The starting design is an antibody Fv directed at a phage protein.

Target sequence: MARYRKKPVEIEAVRWTEDEPMCKLVDFANGLVKLDDVDQEFTVYDRLHDTWVKFEYGDWILKGIQGEFYPCRNDVFESTYEAVDA

Starting design: VH: QVQLQESGPGLVKPSETLSVTCTVSGGSISIIGYGWGWIRQPPGKGLEWIGSIYYNGSTDYNPSLKSRVTISVDTSKNQFSLKLSSVTAADTAVYYCARFMVDYLGRSPEFILLAADHWGQGTLVTVSS VL: DIQMTQSPSTLSASVGDSVTITCRASQSISNLLAWYQQKPGKAPKLLIYKASSLESGVPSRFSGSGSGTEFTLTISSLQPDDFATYYCQQAKSTSLTFGQGTKLEIK

Structure prediction before any mutation:
């Protein structure tokens, strides 16, 4: 069985924090954020899966390499991503 | 880029209703995370917040004006409007519409207006016989 | 209502100076304060929100600080474009209030 190494990619992301209000996440996601009708939780639209994914305070919204948006918990984000020189 | 433009009569008679409409372009008025509001400035004086309407249709009004103020939305035209009843000369001012950044406090539906990040150019409304 | 009081009411300064404008709240507003710049005949422009967060496109010579009841706007290395009236605004209550304004004039 052949082995492969995944090519590294850089992505843009924004975290919902005290210093980053919800409107900045909404702008980052091109307005594709809404409250779920049933439980009044925030969701962001992931166009690759055609679904609205729930997120909460302290989560990240990531912009994938195909331009899709999706959330990520901070503990997962910190274990899988590192800051690029900026 | 979001832009706001006020329109309405520049002259209103005492005791009548002042009406101003704000047309929003470059963005949806229904967008979550923002509120839409009215601020006025009498000539040579400071700023007074009148009230705001949110994406979910709820409103907050300045207590000193609340009995006379109605703010409404027309999503089909991407507009929101101010009506101020029973006007007097004291209501003469430049009327600005503005977009307010909203912040949610944790998981609660409770939110606050932070600041107005976009303003219309303002329209002078004079109350005179 | 939360009353906002600015000082000074008028400030004279020269291009290249650094200036500080103070805003005081009648009760604690945490960090929920915004600063605006207004030039004659124009709408206010947002400079700072949440006491110290710089709005996009605002020059870095503008900075804000403070918490609780006392807040400052600092403008370093004044430019000709900075001569204007400045307002603070609290965001703690659902009844938003502004300070009375500080006019920054060229000396």
């Amino acid at each position: 069985m052949a082995r492969y190494r995944k090519k590294p990619v850089e992505i843009e992301a924004v975290r919902w924090t005290e210093d980053e209000p919800m409107c900045k996440l909404v702008d980052f996601a091109n307005g594709l954020v809404k409250l779920d009708d049933v439980d009044q939780e925030f969701t962001v639209y992931d166009r690759l899966h055609d679904t609205w994914v729930k997120f909460e305070y302290g989560d990240w919204i990531l912009k994938g390499i195909q331009g899709e948006f999706y959330p990520c918990r901070n503990d997962v984000f910190e274990s899988t991503y590192e800051a690029v020189d900026a | 880029q979001v832009q706001l433009q006020e329109s309405g009569p520049g002259l209103v008679k005492p005791s009548e209703t002042l009406s101003v409409t704000c047309t929003v372009s470059g963005g949806s008025i229904s967008i979550i995370g923002y509120g839409w509001g009215w601020i006025r400035q009498p000539p040579g004086k400071g700023l007074e917040w009148i009230g705001s309407i949110y994406y979910n249709g709820s409103t907050d009004y300045n207590p000193s004006l609340k009995s006379r103020v109605t703010i409404s939305v027309d999503t089909s035209k991407n507009q929101f409007s101010l009506k101020l009843s029973s006007v007097t000369a004291a209501d003469t001012a430049v009327y600005y519409c503005a977009r307010f950044m909203v912040d949610y406090l944790g998981r609660s539906p409770e939110f606050i207006l932070l600041a107005a990040d976009h303003w219309g150019q303002g329209t002078l409304v004079t109350v005179s016989s | 209502d939360i009353q906002m009081t600015q000082s000074p009411s008028t400030l004279s300064a020269s291009v290249g100076d650094s200036v500080t404008i103070t805003c005081r709240a009648s009760q604690s507003i945490s960090n929920l304060l915004a600063w605006y710049q207004q030039k004659p005949g124009k709408a206010p422009k947002l400079l700072i929100y949440k006491a110290s967060s710089l709005e996009s496109g605002v020059p870095s010579r503008f900075s804000g600080s403070g918490s609780g009841t006392e807040f400052t706007l600092t403008i370093s290395s004044l430019q000709p474009d900075d001569f204007a009236t400045y307002y603070c605004q609290q965001a703690k209550s659902t009844s938003l209030t502004f300070g009375q304004g500080t006019k920054l004039e060229i000396k």

All structures and binding changes described here come from computational prediction, with nothing measured in the lab. Numbering is sequential along each chain, not by an antibody scheme. Binder residues are marked heavy or light, and unmarked residues belong to the target.

The heavy chain makes most of the interface. In CDR-H1, heavy I31 and heavy Y34 lie against the target helix bearing C23, V26 and D27, with the tyrosine hydrogen bonded to D27. Heavy I32 reaches from V26 to the strand residues V33, K34, L35 and F42. In CDR-H3, heavy M101 meets C23, heavy D103 and heavy L114 rest on P21, and heavy Y104 covers M22 and F42. Light Y49 also touches P21, light K50 hydrogen bonds to the E18 backbone, and light E55 forms a salt bridge with K24.

Each trial modifies the reference, the best design so far, and is compared with it.

## Trial 1: heavy 101 and 107

After M to L at heavy position 101 and R to L at heavy position 107, the binder is predicted to bind far more loosely. In the reference, the methionine lies against C23 and the arginine has no lasting target contact. The variant cannot be placed reliably on the target, so its contacts offer no explanation. Neither replacement is kept.

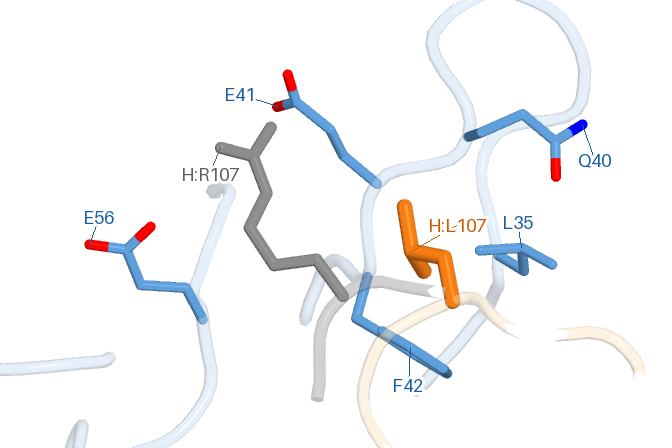
R to L at heavy 107 near target L35, Q40, F42 and E56, with the old side chain gray, the new one orange and target residues blue. Throughout, dashed lines are the polar contacts of just the one model drawn; a bond that most other predictions lack is treated as absent in the text.

## Trial 2: heavy 32 and 34

What I to W at heavy position 32 and Y to R at heavy position 34 do to predicted binding is reduce it sharply. The tryptophan keeps the isoleucine's partners and adds M22, while the arginine stays on C23 and trades the hydrogen bond to D27 for a salt bridge. These reasonable-looking contacts do not explain the loss. The reference stands.

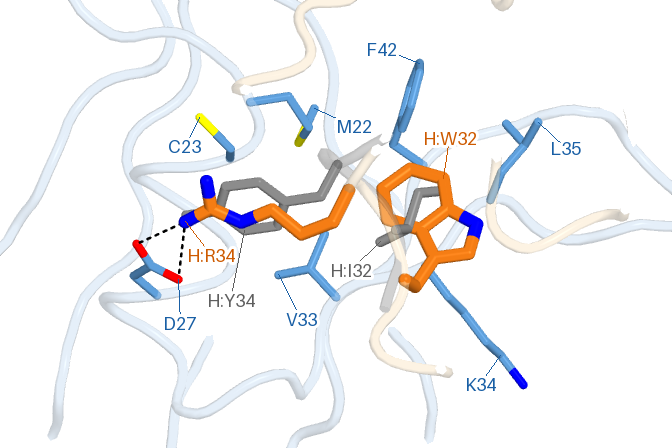
I to W at heavy 32 and Y to R at heavy 34, with target M22, C23, D27, L35 and F42.

## Trial 3: heavy 102 and 104

The variant with V to G at heavy position 102 and Y to F at heavy position 104 gains predicted affinity and becomes the reference. The valine only grazes P21, M22 and C23, whereas the glycine makes a backbone-to-backbone hydrogen bond with C23. The phenylalanine retains M22 and F42 and adds W16. Between them, heavy D103 gains hydrogen bonds to W16 and the M22 backbone.

Removing the valine side chain may let the loop settle against the start of the helix, and a ring without a hydroxyl may better suit the hydrophobic patch. The two contributions cannot be separated.

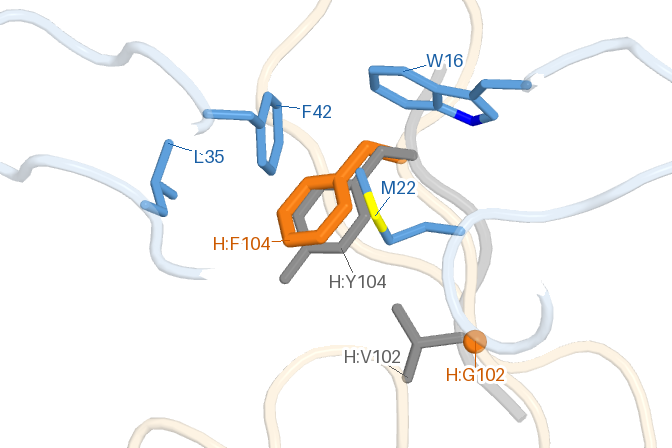
V to G at heavy 102 and Y to F at heavy 104, with target W16, M22, L35 and F42.

## Trial 4: heavy 114

Computed scoring of L to M at heavy position 114 places it level with the reference. Both side chains rest on P21, which suggests that either hydrophobic shape serves this contact. Leucine stays.

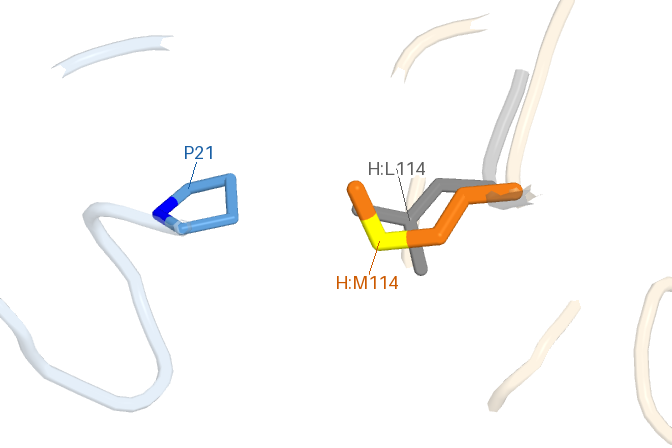
L to M at heavy 114, with target P21.

## Trial 5: heavy 103

For D to F at heavy position 103, we'd expect binding to be much weaker than the reference's. The ring still touches P21 but cannot make the aspartate's hydrogen bonds to W16 and the M22 backbone. The backbone bond from heavy G102 moves from C23 to M22, and heavy F104 loses W16. The aspartate appears to align this stretch of loop, and it is retained.

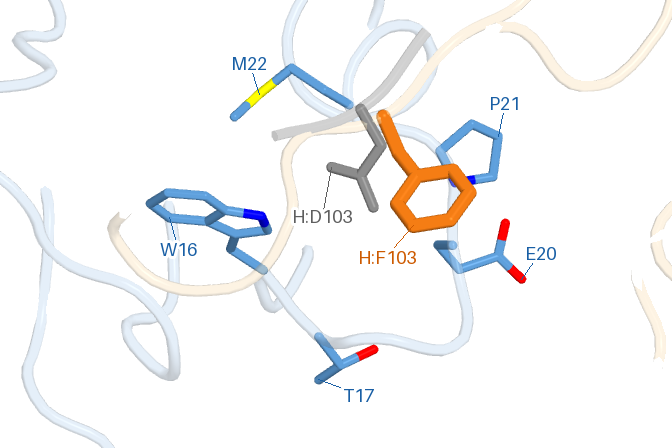
D to F at heavy 103, with target W16, P21 and M22.

## Trial 6: heavy 109

After P to Y at heavy position 109, the binder is predicted to bind tighter. The proline scarcely reaches Q40, while the tyrosine lies against W16, Q40 and F42. Its ring probably extends the aromatic cluster that heavy F104 forms with the target. The replacement is carried forward.

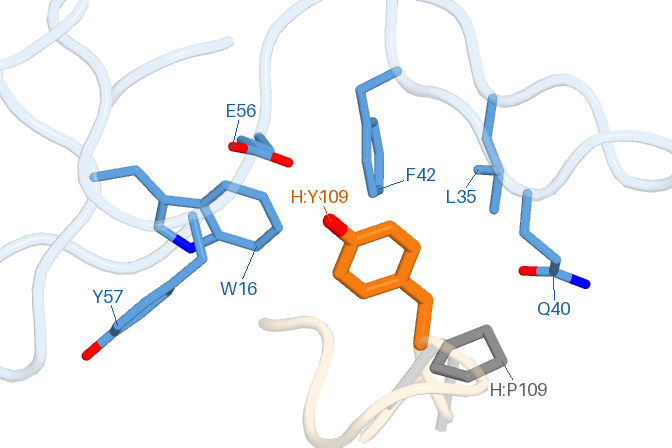
P to Y at heavy 109, with target W16, Q40, F42 and Y57.

## Trial 7: heavy 33 and light 50

What G to A at heavy position 33 and K to R at light position 50 do to modelled binding is improve it. The glycine only brushes C23, but the alanine's methyl group sits against both M22 and C23. The arginine keeps the lysine's hydrogen bond to the E18 backbone and also lies along that residue. Heavy I31 loses a contact with G31. Either replacement could help by filling space at the interface, and both enter the reference.

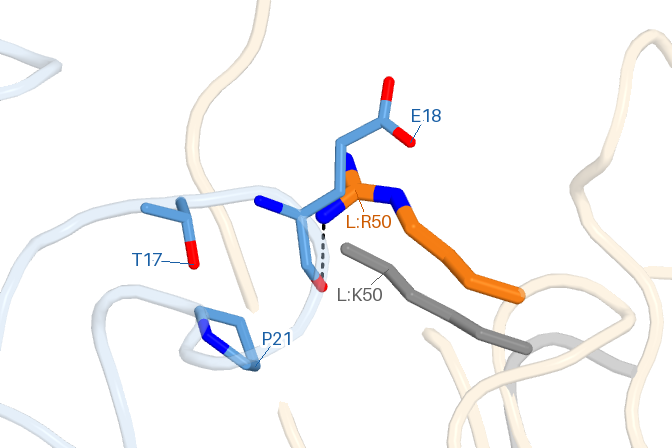
K to R at light 50, with target T17, E18 and P21.

## Trial 8: heavy 109 and light 50

The variant with Y to G at heavy position 109 and R to K at light position 50 loses predicted affinity. Glycine gives up the tyrosine's contacts with W16, Q40 and F42, and lysine keeps only the bond to the E18 backbone. Light Y49 gains contact with K24, but hydrogen bonds disappear from light N31 to E18 and from light Y49 and light S53 to D19. Both sites may contribute to the loss, and the reference is unchanged.

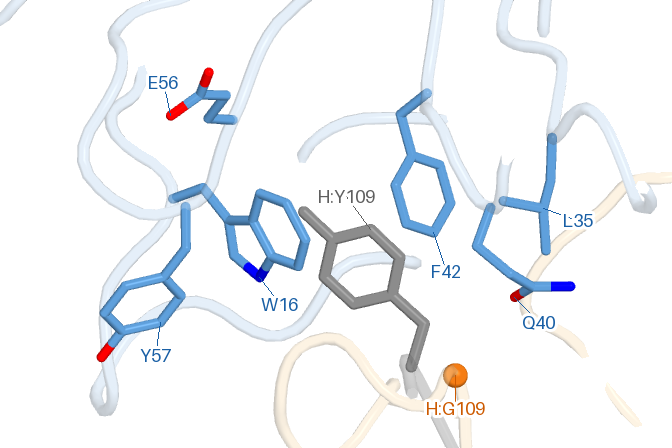
Y to G at heavy 109, with target W16, Q40, F42 and Y57.

## Trial 9: heavy 104

Computed scoring of F to E at heavy position 104 places it far below the reference. In the reference, the phenylalanine sits among W16, M22, L35 and F42. Glutamate reaches all but L35, yet putting a charge among these nonpolar groups is probably costly. Heavy D103 and heavy Y109 also lose their hold on W16. Phenylalanine stays.

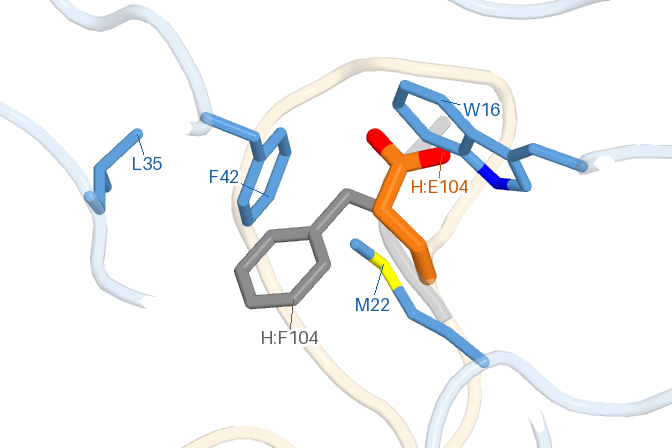
F to E at heavy 104, with target W16, M22, L35 and F42.

## Trial 10: heavy 29

For I to V at heavy position 29, we'd expect binding to be on par with the reference's. Neither residue makes a persistent target contact, so a slightly shorter side chain plausibly matters little. The replacement is not kept.

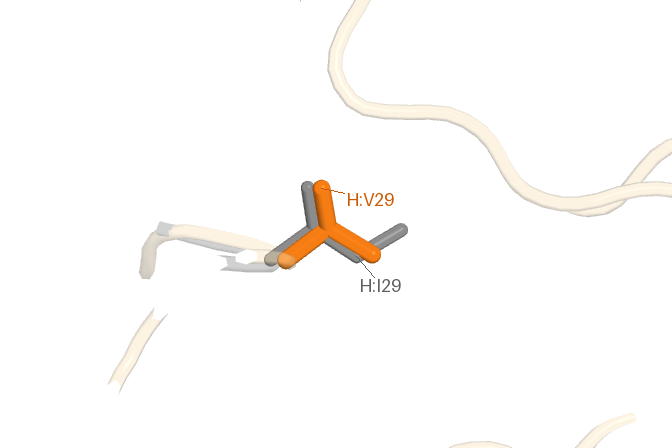
I to V at heavy 29, with no target residue near enough to draw.

## Trial 11: heavy 102

After G to R at heavy position 102, the binder is predicted to bind much more loosely. The backbone hydrogen bond with C23 is lost, and the arginine only skims P21, M22 and C23, as the original valine does. CDR-H1 contacts shift too: heavy I31 and heavy I32 leave V26, and heavy A33 exchanges M22 for V26. A bulky side chain here seems to keep the backbone from the helix. Glycine remains.

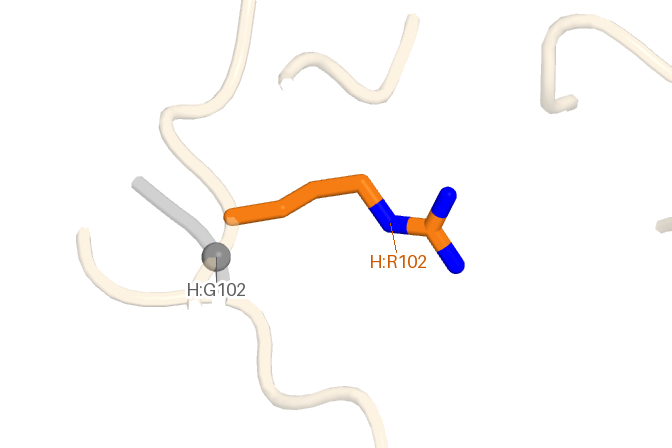
G to R at heavy 102, with no target residue near enough to draw.

## Trial 12: light 31 and 50

What N to R at light position 31 and R to A at light position 50 do to predicted binding is essentially nothing. The alanine gives up the backbone hydrogen bond and most of the contact with E18. Meanwhile light R31 lies against E18 and replaces the asparagine's hydrogen bond with salt bridges to E18 and D19. The effects may cancel, as though this acidic loop accepts an arginine from either position. The reference stands.

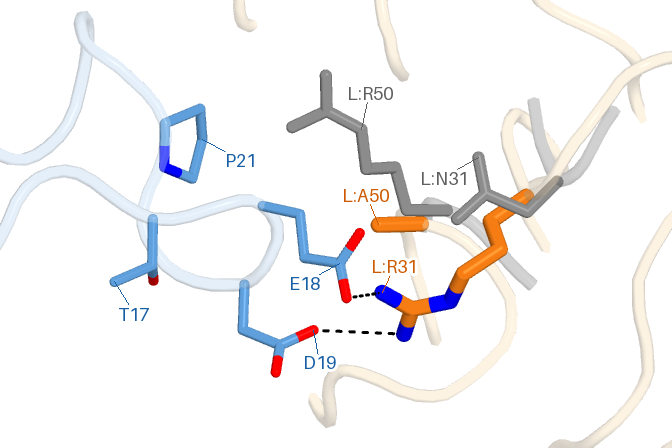
N to R at light 31 and R to A at light 50, with target T17, E18, D19 and P21.

## Trial 13: heavy 34

The variant with Y to F at heavy position 34 keeps its predicted affinity. The ring stays on C23 and D27 and adds V26, but the hydrogen bond to D27 is gone. D27 instead pairs with heavy R99, while also coming near the like charge of heavy D117. The hydroxyl looks dispensable, though the reference keeps tyrosine.

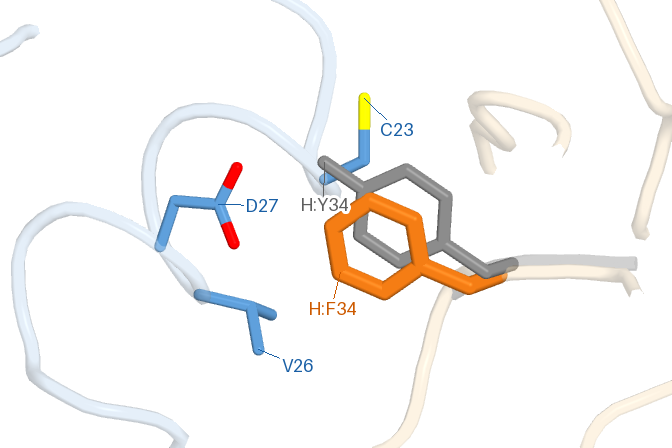
Y to F at heavy 34, with target C23, V26 and D27.

## Trial 14: heavy 103 and light 50

Computed scoring of D to N at heavy position 103 with R to K at light position 50 places the pair far below the reference. Asparagine preserves the P21 contact and the bond to the M22 backbone but loses the bond to W16. The light chain sheds the same E18 and D19 contacts as in trial 8. The larger drop here suggests that the carboxylate matters, perhaps as a better acceptor for the tryptophan's ring NH, although asparagine is not tested alone. Neither replacement is kept.

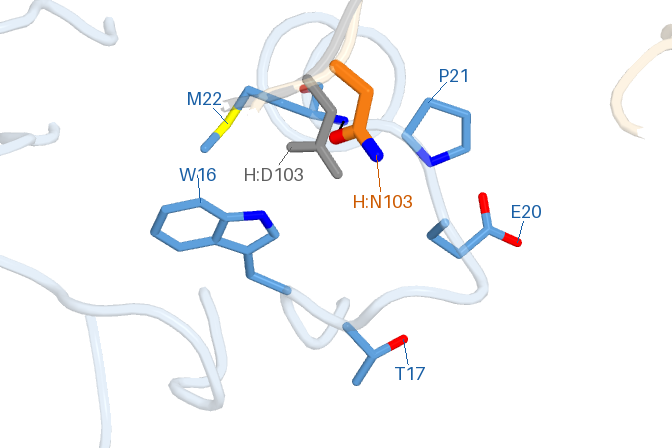
D to N at heavy 103, with target W16, P21 and M22.

## Trial 15: heavy 109 and light 50

For Y to L at heavy position 109 with R to K at light position 50, we'd expect binding to be weaker than the reference's. Leucine holds Q40 and F42 but misses W16, and with lysine the same light-chain contacts to E18 and D19 again disappear. The shared lysine prevents a clean comparison of either leucine or glycine with tyrosine. The reference is unchanged.

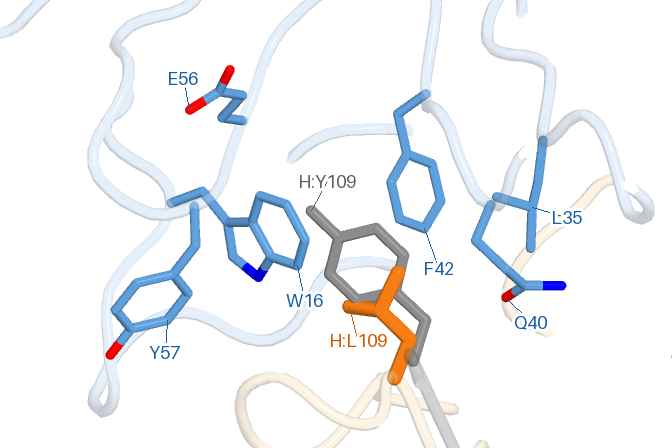
Y to L at heavy 109, with target W16, Q40, F42 and Y57.

## Trial 16: heavy 99 and 104

After R to N at heavy position 99 and F to M at heavy position 104, the binder is predicted to bind far more loosely. The arginine's marginal contact with D27 vanishes, and methionine keeps only F42 of the phenylalanine's partners. As in trial 9, heavy D103 and heavy Y109 lose W16. A flexible chain may fill this patch less well than a ring, but the asparagine could also contribute. Both are set aside.

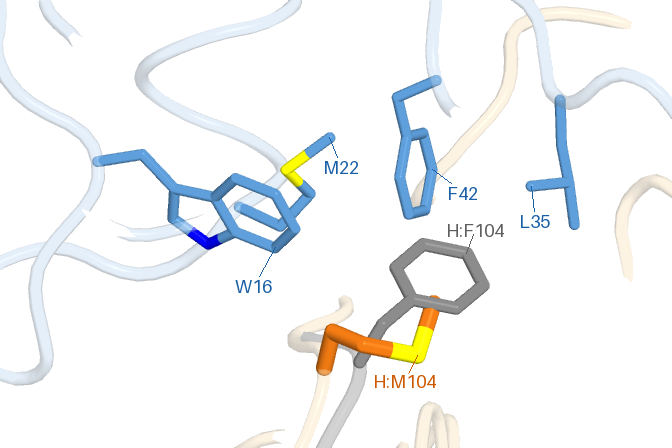
F to M at heavy 104, with target W16, M22, L35 and F42.

## The final design and what the target favors

The best design is the reference established in trial 7, predicted to bind far better than the start. It carries heavy A33, heavy G102, heavy F104, heavy Y109 and light R50.

Final design: VH: QVQLQESGPGLVKPSETLSVTCTVSGGSISIIAYGWGWIRQPPGKGLEWIGSIYYNGSTDYNPSLKSRVTISVDTSKNQFSLKLSSVTAADTAVYYCARFMGDFLGRSYEFILLAADHWGQGTLVTVSS VL: DIQMTQSPSTLSASVGDSVTITCRASQSISNLLAWYQQKPGKAPKLLIYRASSLESGVPSRFSGSGSGTEFTLTISSLQPDDFATYYCQQAKSTSLTFGQGTKLEIK

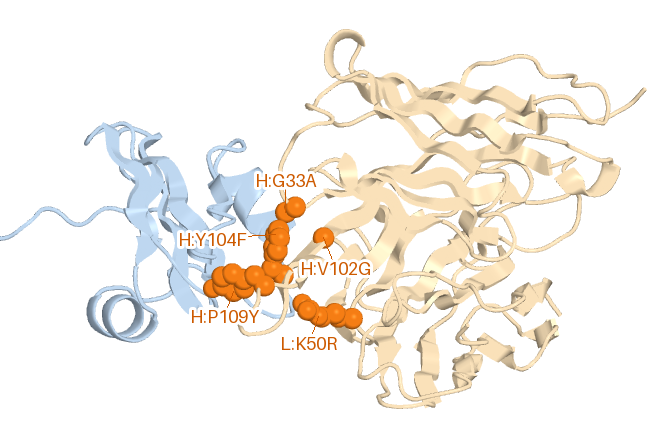
The whole final complex, with the target pale blue, the binder pale orange and side chains that differ from the start as orange spheres.

The final interface is modelled with confidence. The predictions favor a CDR-H3 that hydrogen bonds to the exposed backbone at M22 and C23, with glycine at heavy 102 and an aspartate at heavy 103 that also engages W16. They favor aromatic rings over W16 and F42, with phenylalanine at heavy 104 and tyrosine at heavy 109.

Around this core, the favored design has isoleucine at heavy 32, a small alanine at heavy 33 and methionine at heavy 101, though none is tested alone. Heavy 34 accepts tyrosine or phenylalanine, and heavy 114 leucine or methionine. The acidic E18 and D19 loop appears to suit a light-chain arginine, at position 50 or moved to 31.

The predictions argue most directly against arginine at heavy 102, a nonpolar ring at heavy 103 and a negative charge at heavy 104. They also disfavor tryptophan at heavy 32 paired with arginine at heavy 34, and leucines at heavy 101 and 107 together. Even asparagine at heavy 103, methionine at heavy 104 and a return to lysine at light 50 deserve caution, since every paired replacement that includes one lowers predicted binding.